Researcher: The target is large ribosomal subunit protein uL10 from Alphaproteobacteria: MDRAQKAAMVEWIGGVFDKNAVVVVANGGLSVAEMSELRGELRKAGANMKVVKNRLARIAISGKPSEKIADLFRGPTAIAYSEDPVAAAKAVDSYAKKNPKLAILGGAMGEETLDDAGVKALAAMPSREELLASIVQTIMSPAANLVGAVTAPGAQIAGVLETLEKREAA

The starting design is a 74-residue minibinder: SLEELERIAKRFFKKMDNAEAKDIKEARKIKSRKKQRKAIARIKLMFRALRFLFKNAIRKVRERLIAQMAANNS

Predicted structure:
Amino acid sequence: MDRAQKAAMVEWIGGVFDKNAVVVVANGGLSVAEMSELRGELRKAGANMKVVKNRLARIAISGKPSEKIADLFRGPTAIAYSEDPVAAAKAVDSYAKKNPKLAILGGAMGEETLDDAGVKALAAMPSREELLASIVQTIMSPAANLVGAVTAPGAQIAGVLETLEKREAA
Amino acid sequence: SLEELERIAKRFFKKMDNAEAKDIKEARKIKSRKKQRKAIARIKLMFRALRFLFKNAIRKVRERLIAQMAANNS
Repeated sequence: MDRAQKAAMVEWIGGVFDKNAVVVVANGGLSVAEMSELRGELRKAGANMKVVKNRLARIAISGKPSEKIADLFRGPTAIAYSEDPVAAAKAVDSYAKKNPKLAILGGAMGEETLDDAGVKALAAMPSREELLASIVQTIMSPAANLVGAVTAPGAQIAGVLETLEKREAA
Repeated sequence: SLEELERIAKRFFKKMDNAEAKDIKEARKIKSRKKQRKAIARIKLMFRALRFLFKNAIRKVRERLIAQMAANNS
């Protein structure tokens, strides 16, 4: 990997941590078939997995709030990530219970970091859909429009913007 | 407007802080200290996940608004 490819990978990893909930796992000897199964289960949950060089991952999170987990990137590691804060954690935790070769090391959720116990607790939380439903029950209809923009792209952008502009004018 | 979006976002996070505080206050009524600690930790984690979702939703709305303003000005 040349210097330009390393820089691109560092930037990509940083973007993942900025936009996604990330779970860091240790690969204790998964076969190609086991890894393929894990990737498939992650995709079904709306998550992805990427094996990254530990040095590049540590560089990518340097200076970010997630820097606190830099020490997790030791040995054979990978990241499982999703915009859904629960999806990657659920899939990884479920797989790790079946296969002890996969171990949860910790994670990050934007500016906040999680240890392995925190990731396992996150895996027990309601799905994104249930969390969004809880928001609607708790918060006013402007929050409902923002939630809609997260889950239903396209025409909702204009509707959310118009709603916010109308409230400003009133 | 971007300014109004940020004001609305600030109100949403304040409402979430208030809702979290109410849920924690209710959880402190639990008799078992072990169950109480578990309930409070779960509430805090749930609201951390909700704040993450809102931050991402706000960022996406901000990006769409900026793009729409650029298109309208061209």

Where does it sit on the target?

Modeller: The structures and outcomes here are all computed, not measured, so read every effect on binding as a prediction. The binder's second helix lies across a largely hydrophobic surface that includes target P85, M109, L122, M125 and L131, bordered by the charged K19, E83, E111 and E112. Its first helix reaches target I139, L146 and L164. Each candidate is compared with the current lead, initially the starting design.

Researcher: Binder R7, in the first helix, only grazes target E168. Would R7Y make the binder better?

Modeller: Probably not; predicted binding looks unchanged. The tyrosine finds no lasting partner, suggesting that this position contributes little. Elsewhere, binder M46 gains contact with target L131, while binder A49 loses target M109.

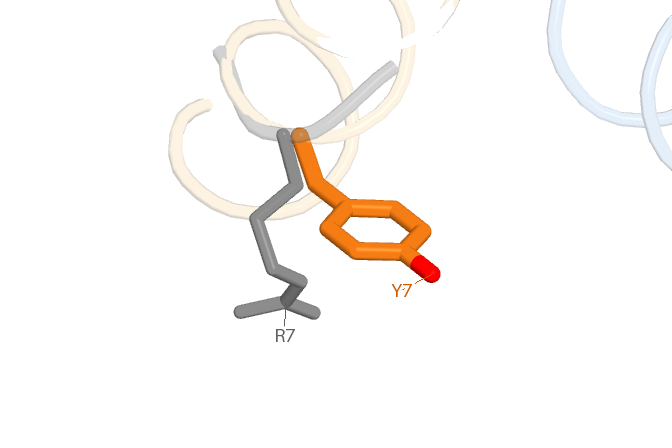
R7Y is shown with the old binder overlaid on the new pose, the old side chain gray and the new one orange; target residues, blue in close-ups, are too distant to appear here. Only one of the repeated predictions is pictured each time, with dashes for its possible hydrogen bonds; only those that persist from model to model count as bonds in the text.

Researcher: In the second helix, binder L45 rests against target A121, L122 and M125, and binder N56 hydrogen-bonds to the backbone of target K19. Does L45W+N56E weaken predicted binding?

Modeller: Yes, it does, by a lot, and no reliable pose emerges. Tryptophan may be too bulky for the leucine's space, and glutamate's side chain cannot donate a hydrogen bond as asparagine's can. Either mutation, or both, could be responsible.

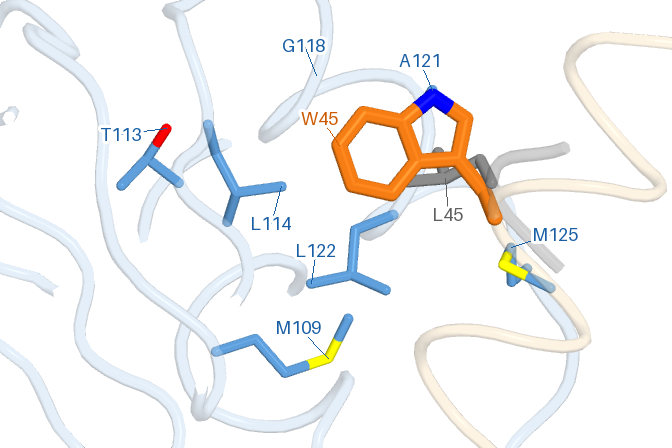
L45W is shown among target M109, A121, L122 and M125.

Researcher: Binder L50 touches target L131 and I135, while binder F54, a turn further along, has no stable contact. How does binding shift, if at all, with L50I+F54W?

Modeller: It isn't predicted to shift. Isoleucine keeps the leucine's partners, and tryptophan reaches target L132, L146, V147 and V150. The contacts don't explain why this extra packing brings no benefit.

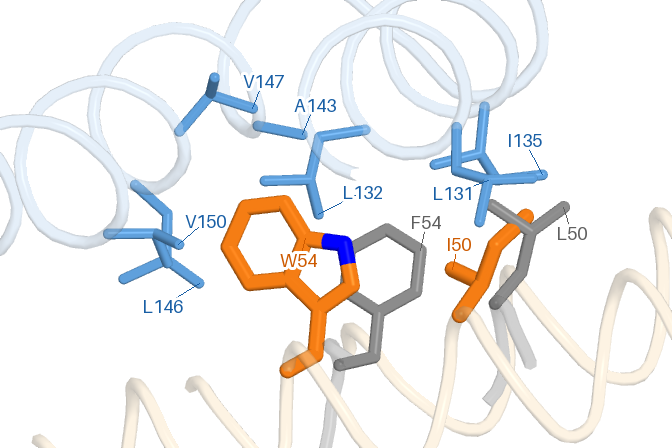
L50I+F54W is shown with target L131, L132, I135, L146, V147 and V150.

Researcher: Binder L65, late in the second helix, makes no consistent contact. Does L65I make it bind the target better?

Modeller: No, predicted binding stays about the same. The isoleucine is also unengaged, which probably explains the tolerance. The pose moves, bringing binder M46 onto target L131 and binder F54 onto target V150, while binder A49 leaves target M109.

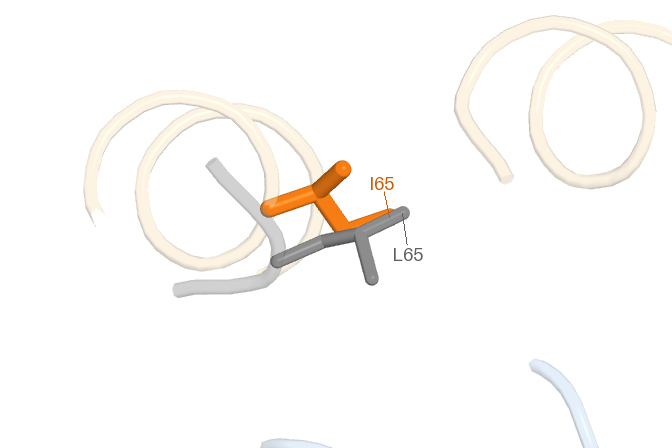
L65I is shown with the old binder overlaid on the new pose and no target residue in range.

Researcher: F54Y adds a hydroxyl to binder F54, which lacks a regular partner. What is its impact on binding strength?

Modeller: Computed binding strength is unaffected. Tyrosine meets target I135, but the pose shifts and binder M16 loses target I139. The gain and loss may offset each other.

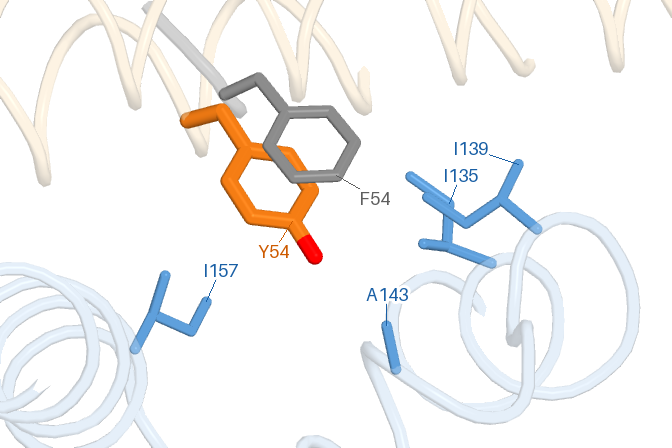
F54Y is shown with target I135, I139, A143 and I157.

Researcher: Binder R42, in the second helix, lies against target M125. Would R42F make the binder better?

Modeller: Probably not; the prediction looks unchanged. Phenylalanine keeps target M125 and adds P126. Arginine's hydrocarbon stretch may already provide the packing that matters here.

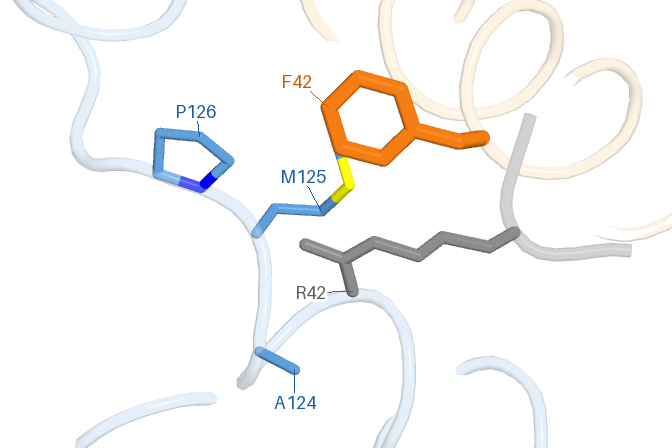
R42F is shown beside target A124, M125 and P126.

Researcher: Binder L53 nestles among target P85, R128, L131 and L132, while binder R64, further along the same helix, has no lasting contact. Does L53F+R64V weaken predicted binding?

Modeller: Yes, it does, and the pose is too uncertain to assign contacts. A rigid ring may crowd the leucine's pocket, but valine is also less favorable in a helix than arginine. The pair doesn't separate those effects.

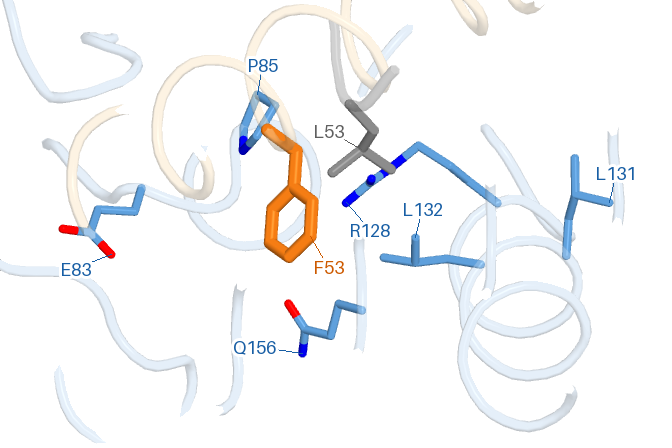
L53F is shown among target E83, P85, R128, L131 and L132.

Researcher: Binder I8, in the first helix, touches target L164. Binder R59, in the second, lies against target K19 despite their shared positive charge. How does binding shift, if at all, with I8F+R59W?

Modeller: Modelled binding doesn't shift. In an altered pose, phenylalanine meets target L161 instead, and tryptophan stays against target K19 without the repulsion. Binder M16 loses target I139, which may cancel any benefit.

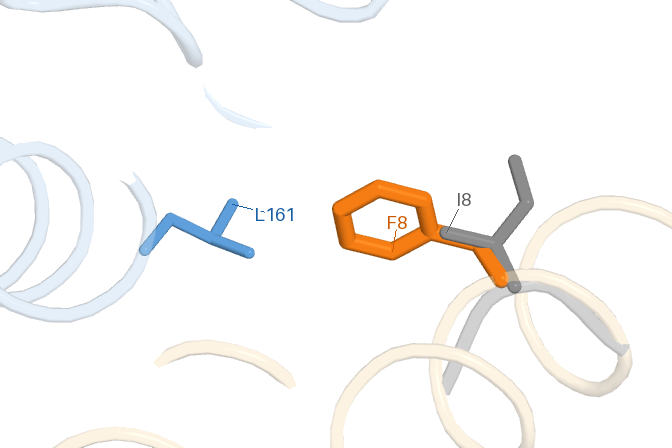
I8F is shown near target L161, with the old binder overlaid on the new pose.

Researcher: Binder F52, in the second helix, fits against target N20, A21, P85, M109 and G110. Does F52V make it bind better?

Modeller: No, it is predicted to bind worse, with no dependable pose. Valine is probably too small to cover the surface that the ring occupies.

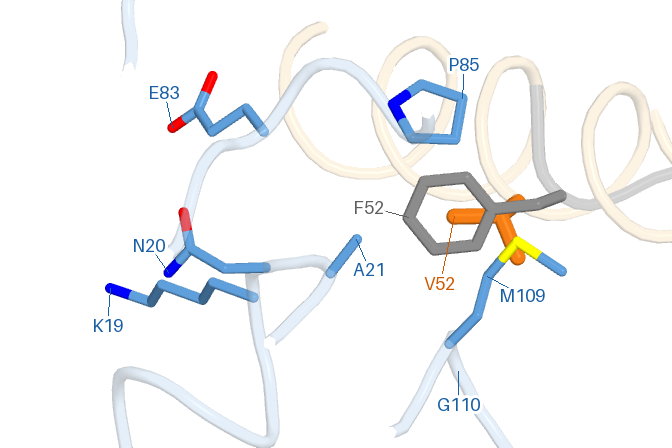
F52V is shown with target N20, A21, P85, M109 and G110.

Researcher: F52W puts a larger ring at that same patch. What is its impact on binding strength?

Modeller: Predicted binding strength decreases, and again the pose is uncertain. Since both a smaller and a larger side chain fare worse, I infer that this patch closely matches phenylalanine's size and shape.

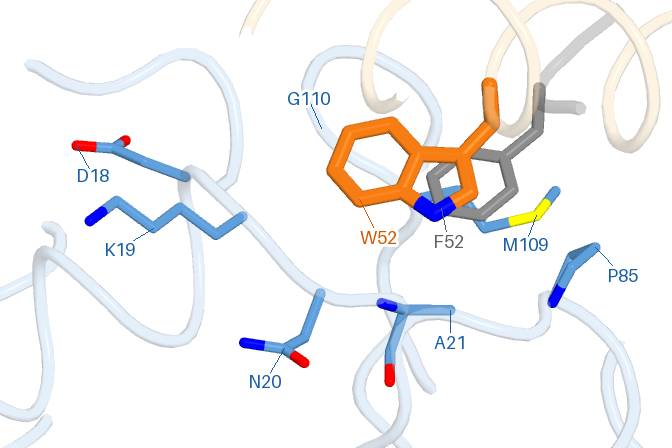
F52W is shown with target K19, N20, A21, P85, M109 and G110.

Researcher: Binder Q68, near the end of the second helix, has no stable target contact. Would Q68T make the binder better?

Modeller: Probably not; predicted binding looks unchanged. Threonine makes no lasting contact either, so the position seems to lie outside the interface.

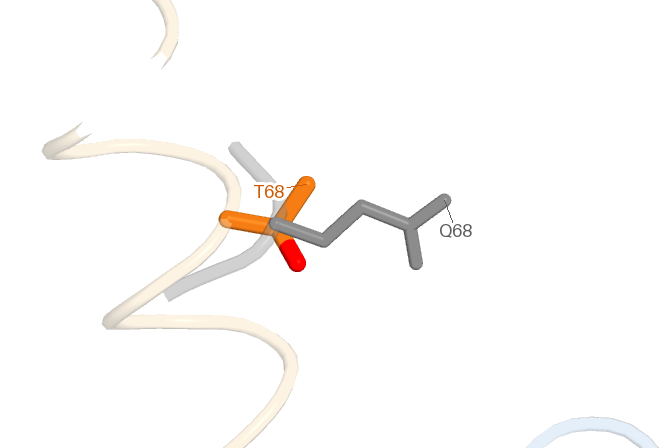
Q68T is shown with the old binder overlaid on the new pose and no target residue nearby.

Researcher: Binder R33 and R64, both in the second helix, also lack regular partners. Does R33K+R64K weaken predicted binding?

Modeller: No, it looks unaffected, plausibly because both lysines keep the charge and remain unengaged. The pose does move: binder M46, F47 and F54 pick up target L131, I135 and L132, respectively. Binder M16 loses target I139, and binder R48 loses its hydrogen bond to the backbone of target T113. The starting design remains the current lead.

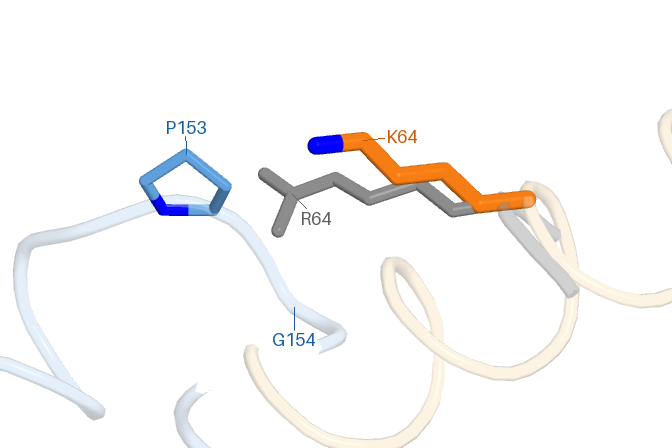
R64K is shown near target P153 and G154, with the old binder overlaid on the new pose.

Researcher: Binder F54 has no settled contact, and binder N56 hydrogen-bonds to the backbone of target K19. How does binding shift, if at all, with F54L+N56Q?

Modeller: Predicted binding shifts upward, and this candidate becomes the current lead, carrying both mutations forward. Leucine only brushes target I135 and I157. Glutamine hydrogen-bonds to the backbones of target K19 and E83 and rests against E83.

As the pose adjusts, binder M16 trades target I139 for I135 and T138, and binder L50 gains target S134. Binder R48 loses its bond to target T113, and binder L53 loses target R128. Glutamine's longer reach, with an amide that glutamate lacks, may help, but neither mutation is assessed alone.

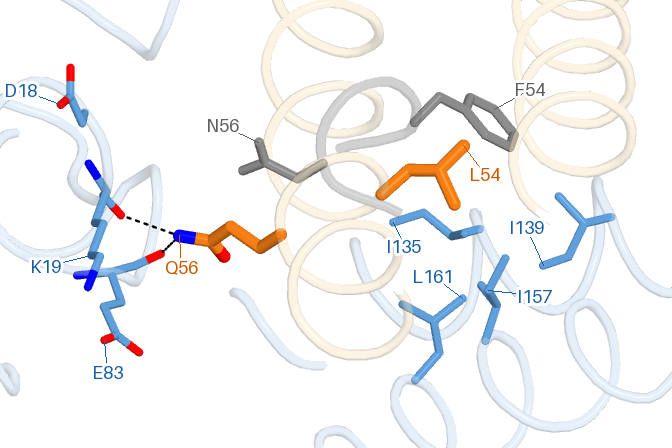
F54L+N56Q is shown with target K19, E83, I135 and I157.

Researcher: In the current lead, binder E4, early in the first helix, has no persistent contact. Does E4D make it bind better?

Modeller: No, computed binding stays about the same. Aspartate keeps the negative charge and likewise finds no partner. Binder M16 regains target I139 and binder R48 regains its bond to target T113, apparently to little effect. The mutation is not kept.

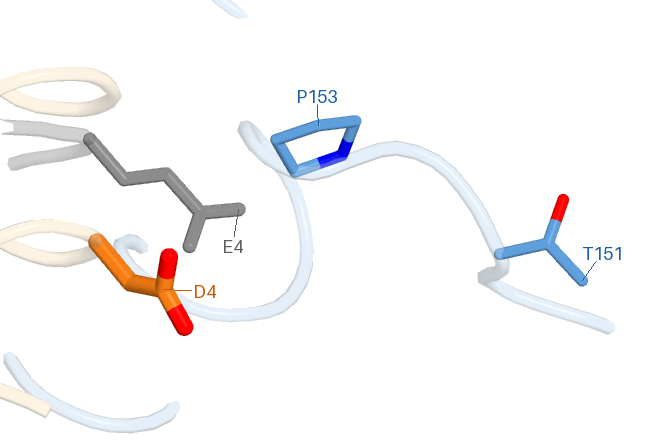
E4D is shown with target T151 and P153.

Researcher: E4K reverses the charge of that same unengaged glutamate. What is its impact on binding strength?

Modeller: Predicted binding strength increases, and E4K joins the current lead. Lysine forms no stable contact, so direct contacts don't explain the gain. Longer-range electrostatics might: binder E4 lies near target E168 in the starting design, and a positive charge could turn repulsion into attraction. That would also fit aspartate making no difference.

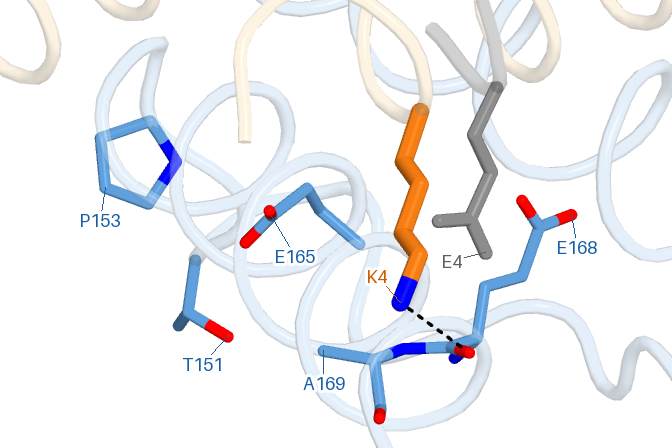
E4K is shown with target T151, P153, E165, E168 and A169.

Researcher: Binder L50 now lies against target L131, S134 and I135. Would L50F make the binder better?

Modeller: Probably not; predicted binding looks unchanged, so leucine stays. The ring touches the same residues, and binder F12 gains target V160. Extra hydrophobic bulk seems to offer little here.

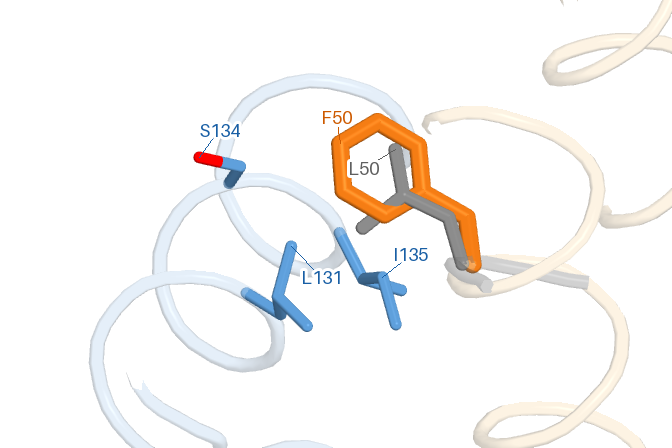
L50F is shown against target L131, S134 and I135.

Researcher: L50K puts a charged side chain in place of that leucine, by target L131, S134 and I135. Does it weaken predicted binding?

Modeller: No, it is predicted to strengthen it greatly, and L50K is carried forward. Lysine keeps the packing against target L131 and I135 and hydrogen-bonds to S134, while binder L53 regains target R128. Its hydrocarbon stem probably does the leucine's job, and its amine supplies a bond that leucine, isoleucine and phenylalanine side chains cannot.

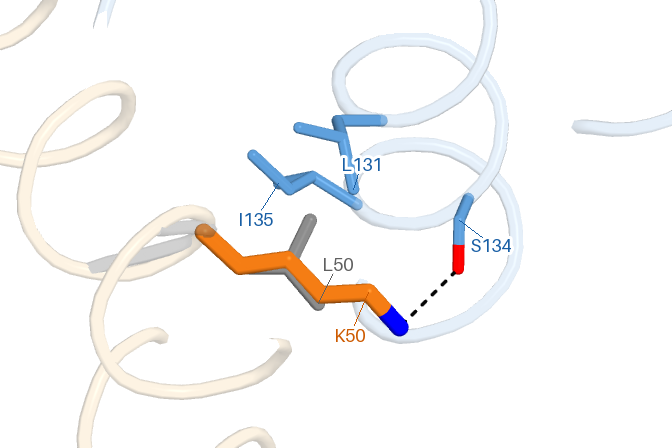
L50K is shown against target L131, S134 and I135.

Researcher: Which candidate ranks highest overall?

Modeller: The one carrying E4K+L50K+F54L+N56Q, which is predicted to bind far better than the start and has a confidently modelled interface: SLEKLERIAKRFFKKMDNAEAKDIKEARKIKSRKKQRKAIARIKLMFRAKRFLLKQAIRKVRERLIAQMAANNS

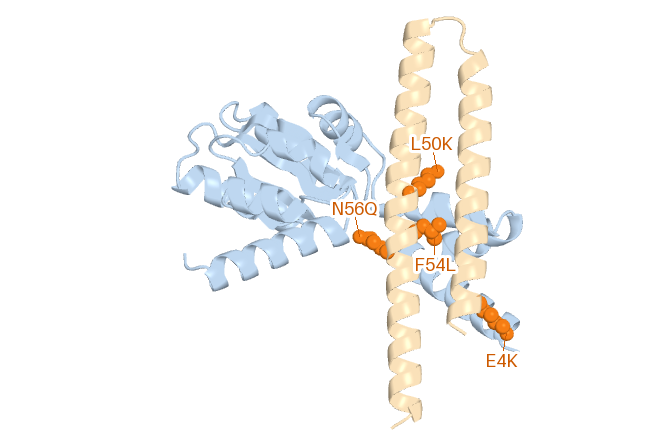
The whole final complex is shown with the target pale blue, the binder pale orange and the side chains that differ from the start as orange spheres.

Researcher: What does this target want from a binder?

Modeller: The predictions favor a closely fitted hydrophobic face on the second helix. Binder F52 covers the patch around target A21, P85 and M109, with the small binder A49 alongside. Binder L53 sits by target P85, L131 and L132, binder L45 by target A121 and L122, and binder R42 and M46 by target M125. From the first helix, binder F12, K15 and M16 cover the region around target I135, T138 and I139.

Around that face, they favor long polar side chains: lysine at binder position 50 to reach target S134, and the retained arginine at 48, which forms a salt bridge with target E112. Glutamine at binder position 56, bonding to the backbone of target E83, is favored together with leucine at 54. A positive charge is preferred at binder position 4, even without direct contact.

They argue against shrinking or enlarging binder F52. Larger aromatics at binder positions 45 and 53, glutamate at 56 and valine at 64 are also suspect, though that evidence comes only from paired mutations. Added hydrophobic contact alone, or a conservative swap away from the interface, is expected to gain little.